The binder covers a mostly helical face of the target, a transcriptional regulator of the y4mF family from Providencia; the sequence may be one domain of it. A greasy patch of leucine, methionine, phenylalanine and alanine lies at the center of this face. Around it sit charged and polar residues: a lysine on one side, a glutamate on another, and glutamine, asparagine and serine near the edges. The binder is a nanobody, a single antibody domain that makes contact through three loops, CDR1, CDR2 and CDR3. Residues in both chains were numbered sequentially from the first one shown.

Target sequence: MKIIEIQNQKNIPLSHYVGQLIRKARIQNGITGTELAKQVYLSQQQISRYERGQTGFQLDVLLRLLSALNMNESEMKAFFSHVVEQTEKLPEGIKAYSEDYFK

Starting binder sequence: QVQLVESGGGLAQAGGSLRLSCAASGRTFDIAAMAWFRQPPGKEREFVAAGITKNGKTYYADSVKGRFTISRDNAKNTVYLQMNSLKPEDTAVYYCAASKLSPFLEAEFFSYWGQGTQVTVSS

Modelled complex:
């Protein structure tokens, strides 16, 4: 099994980090980007853009992705807790992106 | 909130078998995955096998596929690693780990770790 490295989170945007997590979860579930796209009513190109961090996540889209990747409610809570912990380690973390996002 | 204790390590000869156990105690209700990792001498820790609590699905590293089997005894809150056809390359400290988040099998996603048990396979 190929392990996707996420060790350099300090200097990447939140959407890029979350995209990496989505890609890892998809690969771990053994499904293609095309299969995931069908489950969440998106195109393969849109899945690729999310996974590479080239677009921000709407909350409802993110929750559909997590559900399609077999996360139940408890696991979704753990996922968001993990993401929040990672943003606390970023020098220009969620505060910077939140300000830009709402422009 | 979860403690993991490994046992069953020791010395084996190539071609032999060992069975590792990992007893979980504490707040085990929200554990989504349990896994075995190993650290060979002078190498980084690597994934060996995992089991997903909710669906029983198992995953194996390519190097152990077909030789190792992960299983669980829910009554004892214990996870096992049956290691058959052992090779000298299997020599390592074996760690039990548990995660609240099942689809990620990298070590950084495991919140709970045992102290490790030595497995040595002689040629």
């Amino acid at each position: 099994m190929k392990i996707i490295e996420i060790q350099n989170q300090k200097n990447i945007p939140l959407s890029h980090y979350v995209g990496q997590l989505i890609r890892k979860a998809r690969i771990q579930n053994g499904i293609t980007g095309t299969e995931l796209a069908k489950q969440v009513y998106l195109s393969q190109q849109q899945i690729s853009r999310y996974e590479r961090g080239q677009t921000g996540f709407q909350l409802d889209v993110l929750l559909r992705l997590l559900s399609a990747l077999n996360m139940n409610e408890s696991e979704m809570k753990a996922f968001f807790s993990h993401v929040v912990e990672q943003t606390e380690k970023l020098p220009e973390g969620i505060k910077a992106y939140s300000e830009d996002y709402f422009k | 909130q979860v403690q993991l204790v490994e046992s069953g390590g020791g010395l084996a000869q190539a071609g032999g078998s060992l069975r590792l156990s990992c007893a979980a105690s504490g707040r085990t209700f929200d554990i989504a995955a349990m896994a075995w990792f190993r650290q060979p001498p002078g190498k980084e820790r690597e994934f060996v096998a995992a089991g997903i609590t909710k669906n029983g699905k198992t995953y194996y590293a390519d190097s152990v596929k077909g030789r190792f089997t992960i299983s669980r005894d829910n009554a004892k809150n214990t996870v096992y690693l049956q290691m058959n056809s052992l090779k000298p390359e299997d020599t390592a400290v074996y760690y039990c780990a548990a995660s609240k988040l099942s689809p990620f099998l990298e070590a950084e996603f495991f919140s709970y770790w045992g102290q490790g048990t030595q497995v040595t396979v002689s040629s």

The poses and the effects on binding given here were all computed, and are presumably reasonable guesses, but none was measured.

In the starting model, CDR3 did most of the work. Binder Leu101, Pro103, Phe104 and Phe109 covered the greasy patch around target Leu21, Ala25, Met71, Ala78 and Phe79. Binder Glu106 paired with target Lys24, and binder Ser102 hydrogen-bonded to target Glu75. From CDR2, binder Lys54 formed a salt bridge with target Glu75 and a hydrogen bond to the backbone of target Asn70. This was the first working design.

## Round 1: K100E and F104Y

Should the binder carry K100E and F104Y, its affinity for the target was predicted to rise. Both changes are in CDR3. Residue 100 only grazed target Glu75 and Ala78, before and after. Tyr104 kept all of Phe104's packing, on target Leu21, Lys24, Ala25, Met71 and Phe79, and added a hydrogen bond to the backbone of Leu21. That bond may have helped, since tyrosine keeps the aromatic ring and brings a polar group, but the two changes were not separated. Both were carried forward.

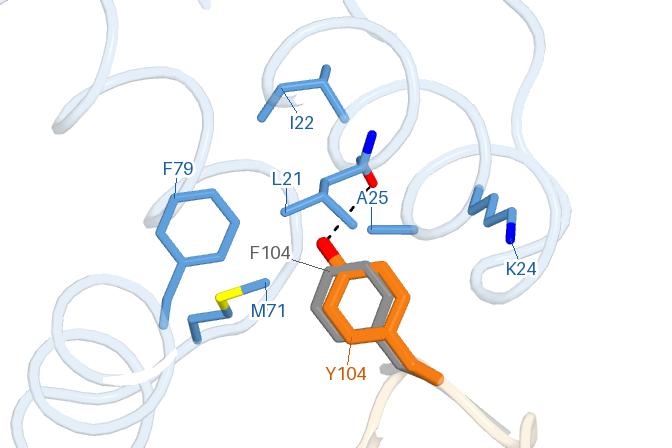
F104Y in close-up, with the old side chain in gray, the new one in orange, and target residues including Leu21, Lys24, Ala25, Met71 and Phe79 in blue. These views use one predicted model apiece and draw its polar contacts as dashes; the text counts only contacts that most of the models share.

## Round 2: A107E

Were the binder to take on A107E, the predicted result would be no real change in binding. Position 107 is in CDR3 but had no steady contact with the target, either as alanine or as glutamate. With nothing nearby to gain or lose, a flat result was unsurprising. The working design kept Ala107.

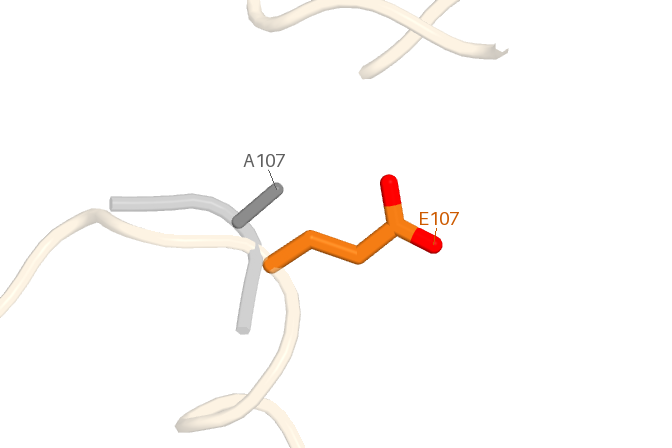
A107E in close-up, with no target residue near enough to be drawn.

## Round 3: P103H

Flag on P103H: possible no-op for predicted affinity. Pro103, in CDR3, had packed on target Ala25 and Met71. His103 kept Met71, added Glu75, and hydrogen-bonded to the backbone of target Leu69 and Asn70, but it gave up Ala25. Elsewhere, binder Ala32 lost its packing on target Glu75, and binder Tyr104 lost Phe79. The gains and losses may roughly have cancelled. Pro103 stayed.

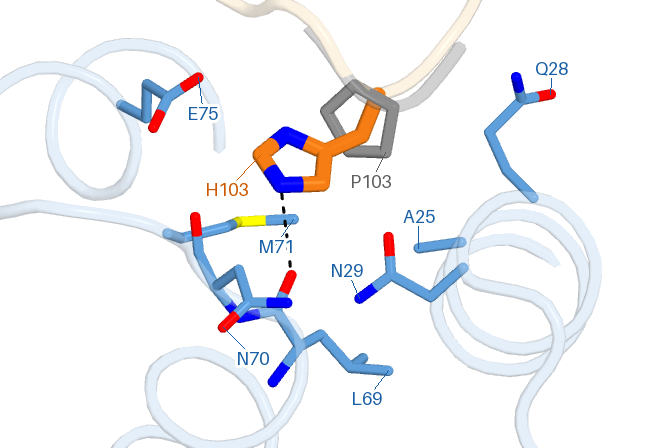
P103H in close-up, with target Ala25, Leu69, Asn70, Met71 and Glu75 among the residues drawn.

## Round 4: E108Y and F109H

Should the binder carry E108Y and F109H, its affinity for the target was predicted to fall sharply. Glu108 had only skimmed target Tyr17 and His82, while Phe109 packed firmly on target Leu21 and His82. Neither new side chain could be placed with confidence. Histidine is smaller and more polar than phenylalanine, so it was probably a poorer cover for Leu21, though this pair alone could not say which change cost more. Neither was kept.

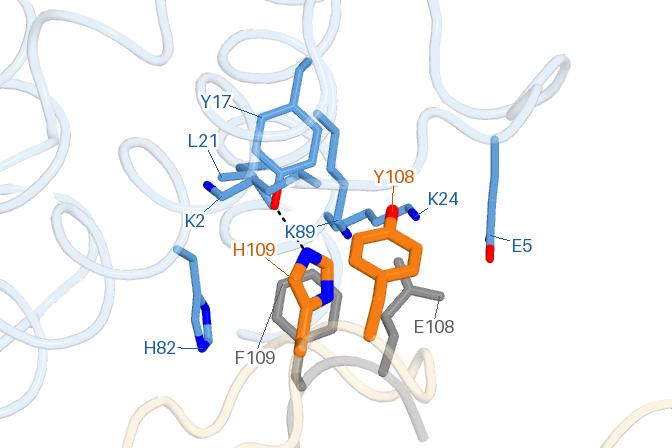
E108Y and F109H in close-up, with target Tyr17, Leu21, Lys24 and His82 among the residues drawn.

## Round 5: E108Y

Were the binder to take on E108Y alone, the predicted result would be a loss of binding, smaller than in the previous round. So the tyrosine was costly by itself, and adding F109H made matters worse. The light contacts of Glu108 with target Tyr17 and His82 gave way to a side chain with no settled position. Tyrosine is bulkier and lacks glutamate's charge, and either difference might have mattered. Glu108 stayed.

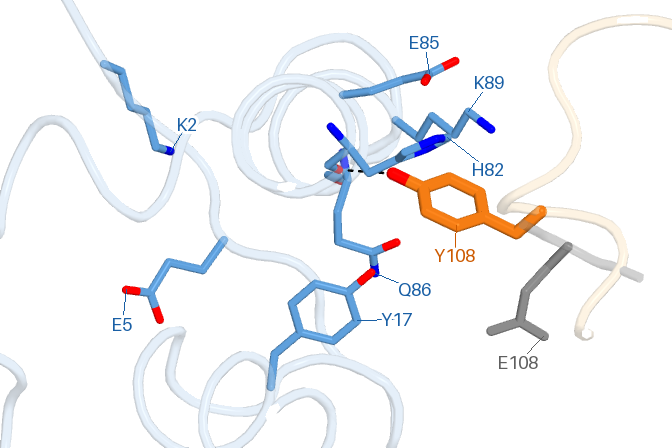
E108Y in close-up, with target Tyr17, His82, Glu85 and Lys89 among the residues drawn.

## Round 6: A32S and Y104F

Flag on A32S and Y104F: possible loss of predicted affinity. In CDR1, Ala32 had packed on target Glu75, and Ser32 merely brushed it. In CDR3, Phe104 kept most of the greasy contacts but lost the hydrogen bond to the backbone of target Leu21, as well as the packing on Phe79. Binder Ser102 also lost its backbone hydrogen bond to Glu75, and binder Pro103 its hold on Met71. The missing tyrosine hydroxyl was a likely contributor, but the changes came together. The working design kept Ala32 and Tyr104.

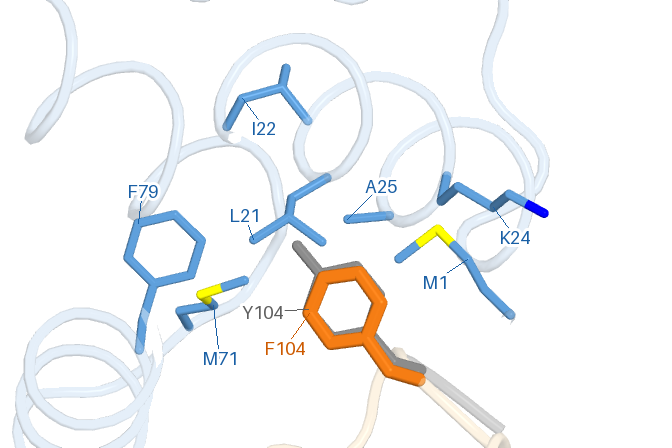
Y104F in close-up, with target Leu21, Lys24, Ala25, Met71 and Phe79 among the residues drawn.

## Round 7: S102V and P103L

Should the binder carry S102V and P103L, its affinity for the target was predicted to fall steeply. Ser102 had made two hydrogen bonds to target Glu75, one through its backbone and one through its side chain. Valine's side chain cannot hydrogen-bond, which may explain part of the drop. Pro103 had packed on target Ala25 and Met71, but neither replacement gave a trustworthy pose, and their effects could not be told apart. Ser102 and Pro103 stayed.

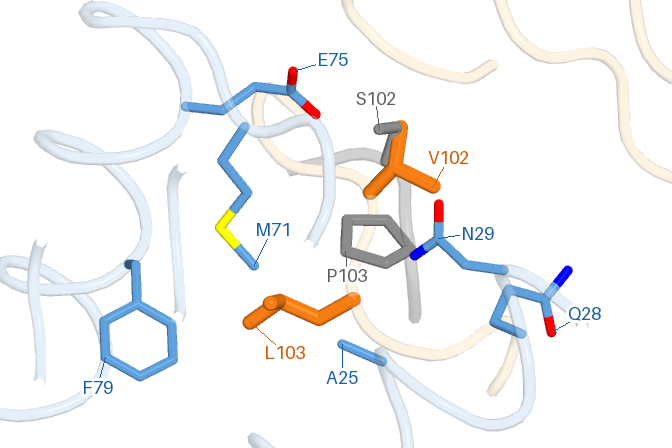
S102V and P103L laid onto the earlier design's pose, with target Ala25, Met71 and Glu75 among the residues drawn.

## Round 8: L101I and L105K

Were the binder to take on L101I and L105K, the predicted result would be a severe loss of binding. Leu101 had packed on target Met71, Glu75, Ala78 and Phe79, and Leu105 on target Gln28. The model placed neither new side chain reliably. Lysine put a charge where a greasy residue had rested on an uncharged one, a plausible source of trouble, but this round did not separate the two. Both leucines stayed.

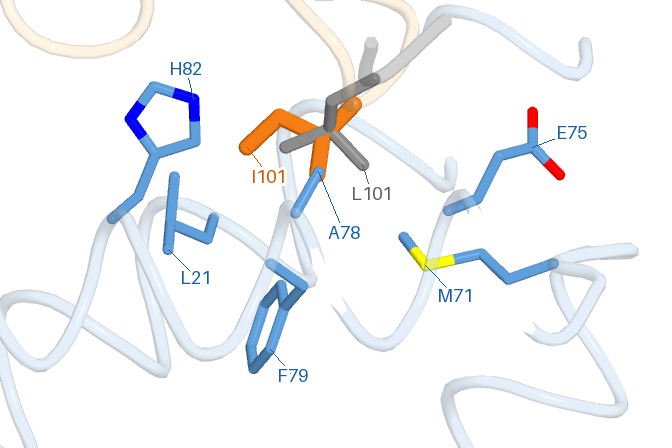
L101I in close-up, with target Met71, Glu75, Ala78 and Phe79 among the residues drawn.

## Round 9: L105P and A107L

Flag on L105P and A107L: possible loss of predicted affinity. Leu105 had packed on target Gln28, while Ala107 had no steady partner. Neither Pro105 nor Leu107 settled into a clear position. Proline is smaller than leucine and stiffens the chain, which may have disturbed the loop, though A107L could have contributed too. Leu105 and Ala107 remained.

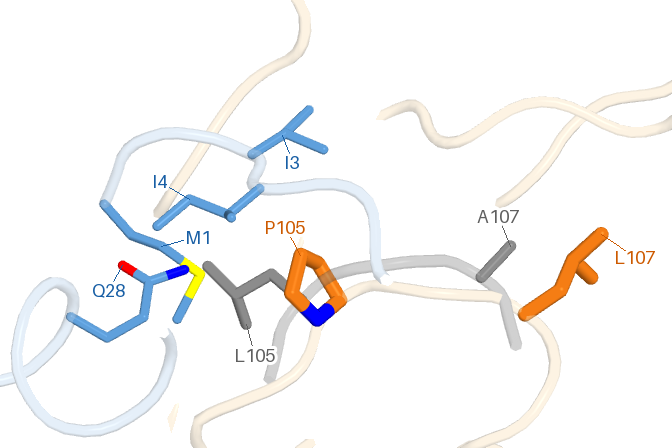
L105P and A107L in close-up, with target Met1, Ile3, Ile4 and Gln28 drawn.

## Round 10: L101I

Should the binder carry L101I by itself, its affinity for the target was predicted to hold steady. Ile101 kept target Met71 and Phe79 but let go of Glu75 and Ala78. The two side chains are alike in size and greasiness, which probably explains the small effect. Set beside round 8, this pointed to L105K as the main cause of that steep drop. Leu101 stayed.

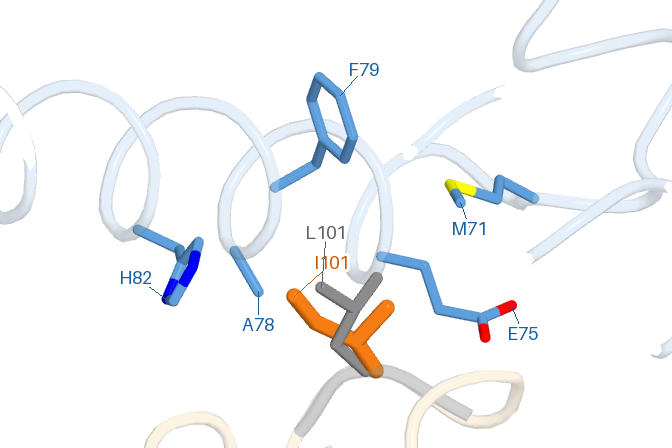
L101I in close-up, with target Met71, Glu75, Ala78, Phe79 and His82 drawn.

## Round 11: P103S

Were the binder to take on P103S, the predicted result would be an improvement in binding. Ser103 still packed on target Ala25 but lost Met71, and binder Leu101 lost Met71 as well. Fewer contacts with a better outcome meant that the contact list did not explain the gain. P103S joined K100E and F104Y in the working design.

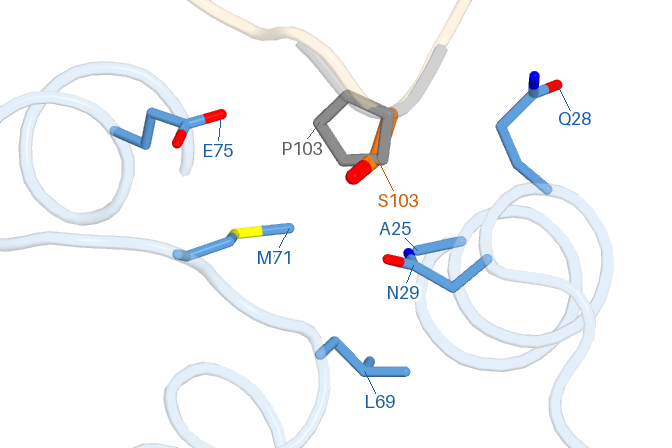
P103S in close-up, with target Ala25, Asn29, Met71 and Glu75 among the residues drawn.

## Round 12: S102H and S103N

Flag on S102H and S103N: possible loss of predicted affinity. On paper the interface grew. His102 kept both hydrogen bonds to target Glu75 and added packing on Asn70 and Glu75. Asn103 packed on target Ala25 and Met71, and hydrogen-bonded to Asn29 and to the backbone of Leu69. The contacts gave no reason for the decline. Both serines stayed.

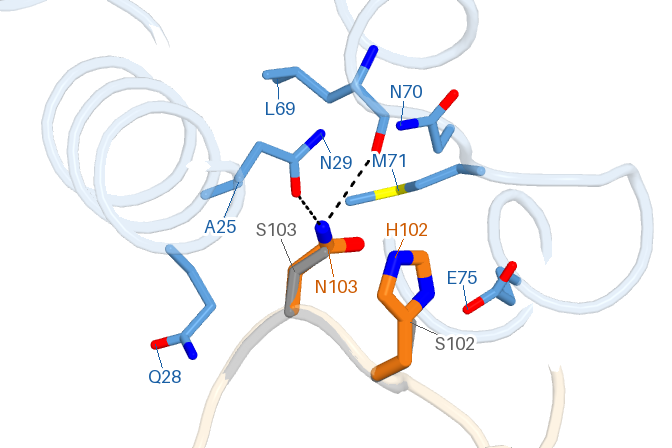
S102H and S103N in close-up, with target Asn29, Leu69, Asn70 and Glu75 among the residues drawn.

## Round 13: E100N and Y104F

Should the binder carry E100N and Y104F, its affinity for the target was predicted to fall. Asn100 skimmed target Glu75 and Ala78 just as Glu100 had. Phe104 kept all of tyrosine's packing but lost the hydrogen bond to the backbone of target Leu21, the clearest difference and a likely part of the cost. Glu100 and Tyr104 stayed.

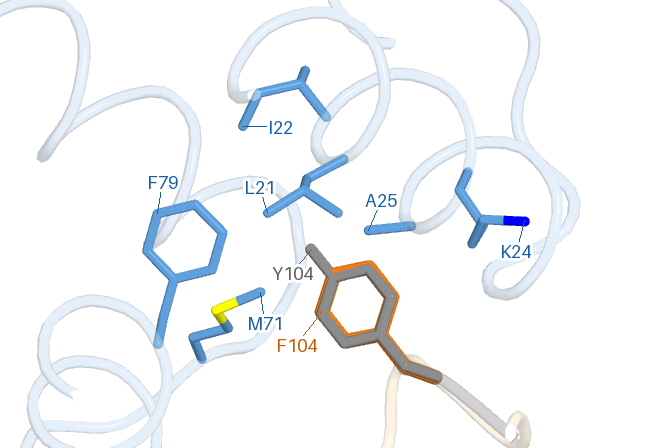
Y104F in close-up, with target Leu21, Lys24, Ala25, Met71 and Phe79 among the residues drawn.

## Round 14: S103W and E106I

Were the binder to take on S103W and E106I, the predicted result would be a heavy loss of binding. Ser103 had packed on target Ala25, and Glu106 had formed a salt bridge with target Lys24. Uncharged isoleucine cannot make that pairing, a probable part of the loss, but large Trp103 may also have fitted badly. Neither had a dependable pose, and neither was kept.

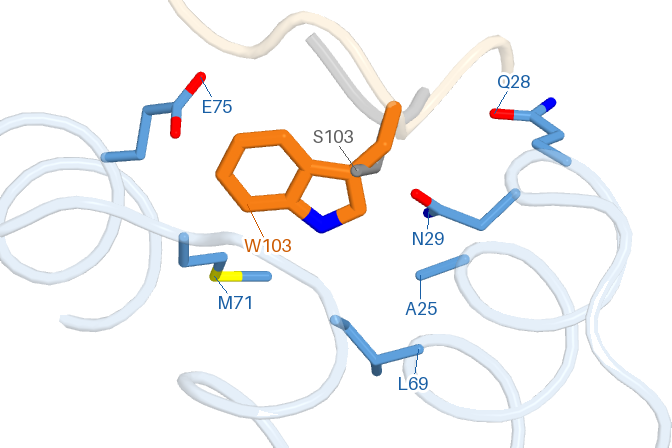
S103W in close-up, with target Ala25, Asn29, Met71 and Glu75 among the residues drawn.

## Round 15: D30Y and L105K

Flag on D30Y and L105K: possible large loss of predicted affinity. In CDR1, Asp30 had hydrogen-bonded to target Ser74; in CDR3, Leu105 had packed on target Gln28. Both replacements were left without a clear placement. L105K had now featured in two steep drops, so it was the likelier culprit, with the share of D30Y unknown. Asp30 and Leu105 stayed.

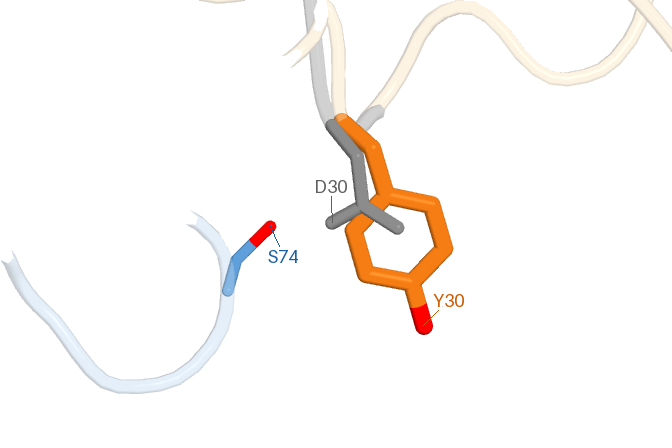
D30Y laid onto the earlier design's pose, with target Ser74 drawn.

## Round 16: Y59H and E108Y

Should the binder carry Y59H and E108Y, its affinity for the target was predicted to drop a long way. Tyr59, in CDR2, had both packed on and hydrogen-bonded to target Gln28, and Glu108 had lightly touched target Tyr17 and His82. Neither new residue was confidently placed. E108Y alone had cost less in round 5, so losing Tyr59's larger ring may have added to the damage, although Pro103 was still present then. Tyr59 and Glu108 stayed.

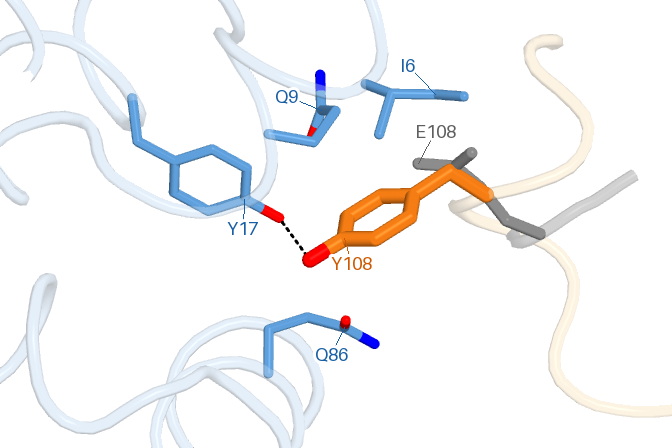
E108Y in close-up, with target Ile6, Gln9, Tyr17 and Gln86 drawn.

## Round 17: T53I and S111K

Were the binder to take on T53I and S111K, the predicted result would be an improvement in binding. Residue 53 is in CDR2 and residue 111 near the end of CDR3, and neither had a steady target contact before or after. The contacts therefore offered no explanation, and the two changes were not tested apart. Both were carried forward.

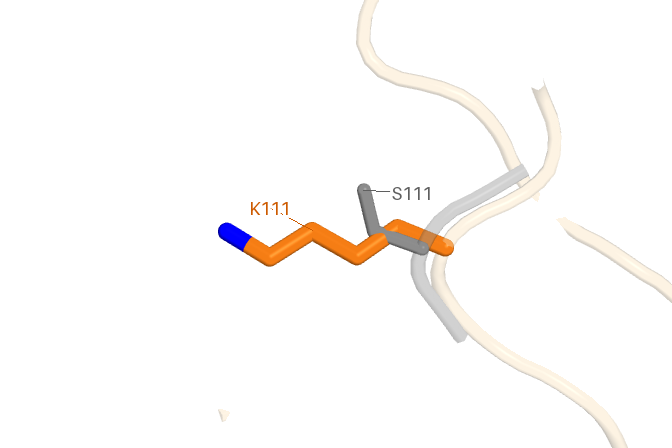
S111K in close-up, with no target residue near enough to be drawn.

## The final design

The last working design was also the best overall, with K100E, F104Y, P103S, T53I and S111K. Its binding was predicted to be far stronger than the starting binder's, with moderate confidence in the modelled interface.

Final binder sequence: QVQLVESGGGLAQAGGSLRLSCAASGRTFDIAAMAWFRQPPGKEREFVAAGIIKNGKTYYADSVKGRFTISRDNAKNTVYLQMNSLKPEDTAVYYCAASELSSYLEAEFFKYWGQGTQVTVSS

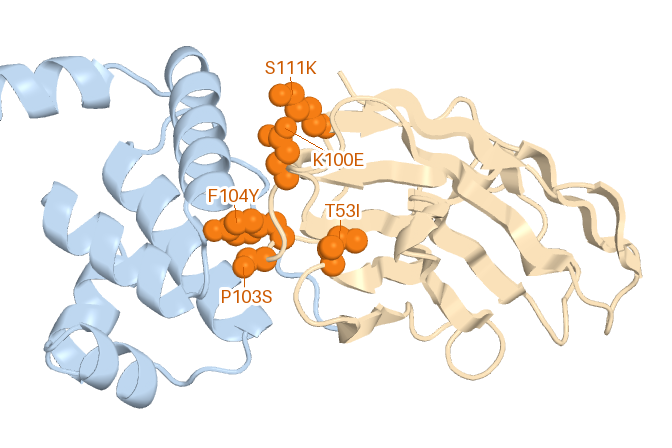
The whole final complex, with the target in pale blue, the binder in pale orange, and side chains that differ from the start shown as orange spheres.

## What this target wants from a binder

The predictions favored a CDR3 that covers the greasy patch and meets the polar residues around it. Position 104 wanted an aromatic ring with a hydroxyl: tyrosine did better than phenylalanine in all three comparisons, though always alongside another change. Position 101 wanted a medium-sized greasy side chain, and leucine and isoleucine served about equally. Position 109 favored phenylalanine over histidine against target Leu21 and His82.

Position 105 favored leucine beside target Gln28, and lysine there is best avoided. Glu106 suited target Lys24, and Glu108 was better left alone than made tyrosine. Serine was the best choice seen at 103, where histidine matched proline; leucine, asparagine and tryptophan appeared only in pairs that lost ground. Ser102, Asp30 and Tyr59 also looked worth keeping, on the weaker evidence of paired changes. Lys54, which bridged to target Glu75, was never varied.

Two cautions remain. More contacts did not guarantee a better prediction, as round 12 showed, and positions away from the interface may still matter, as round 17 suggested without saying why.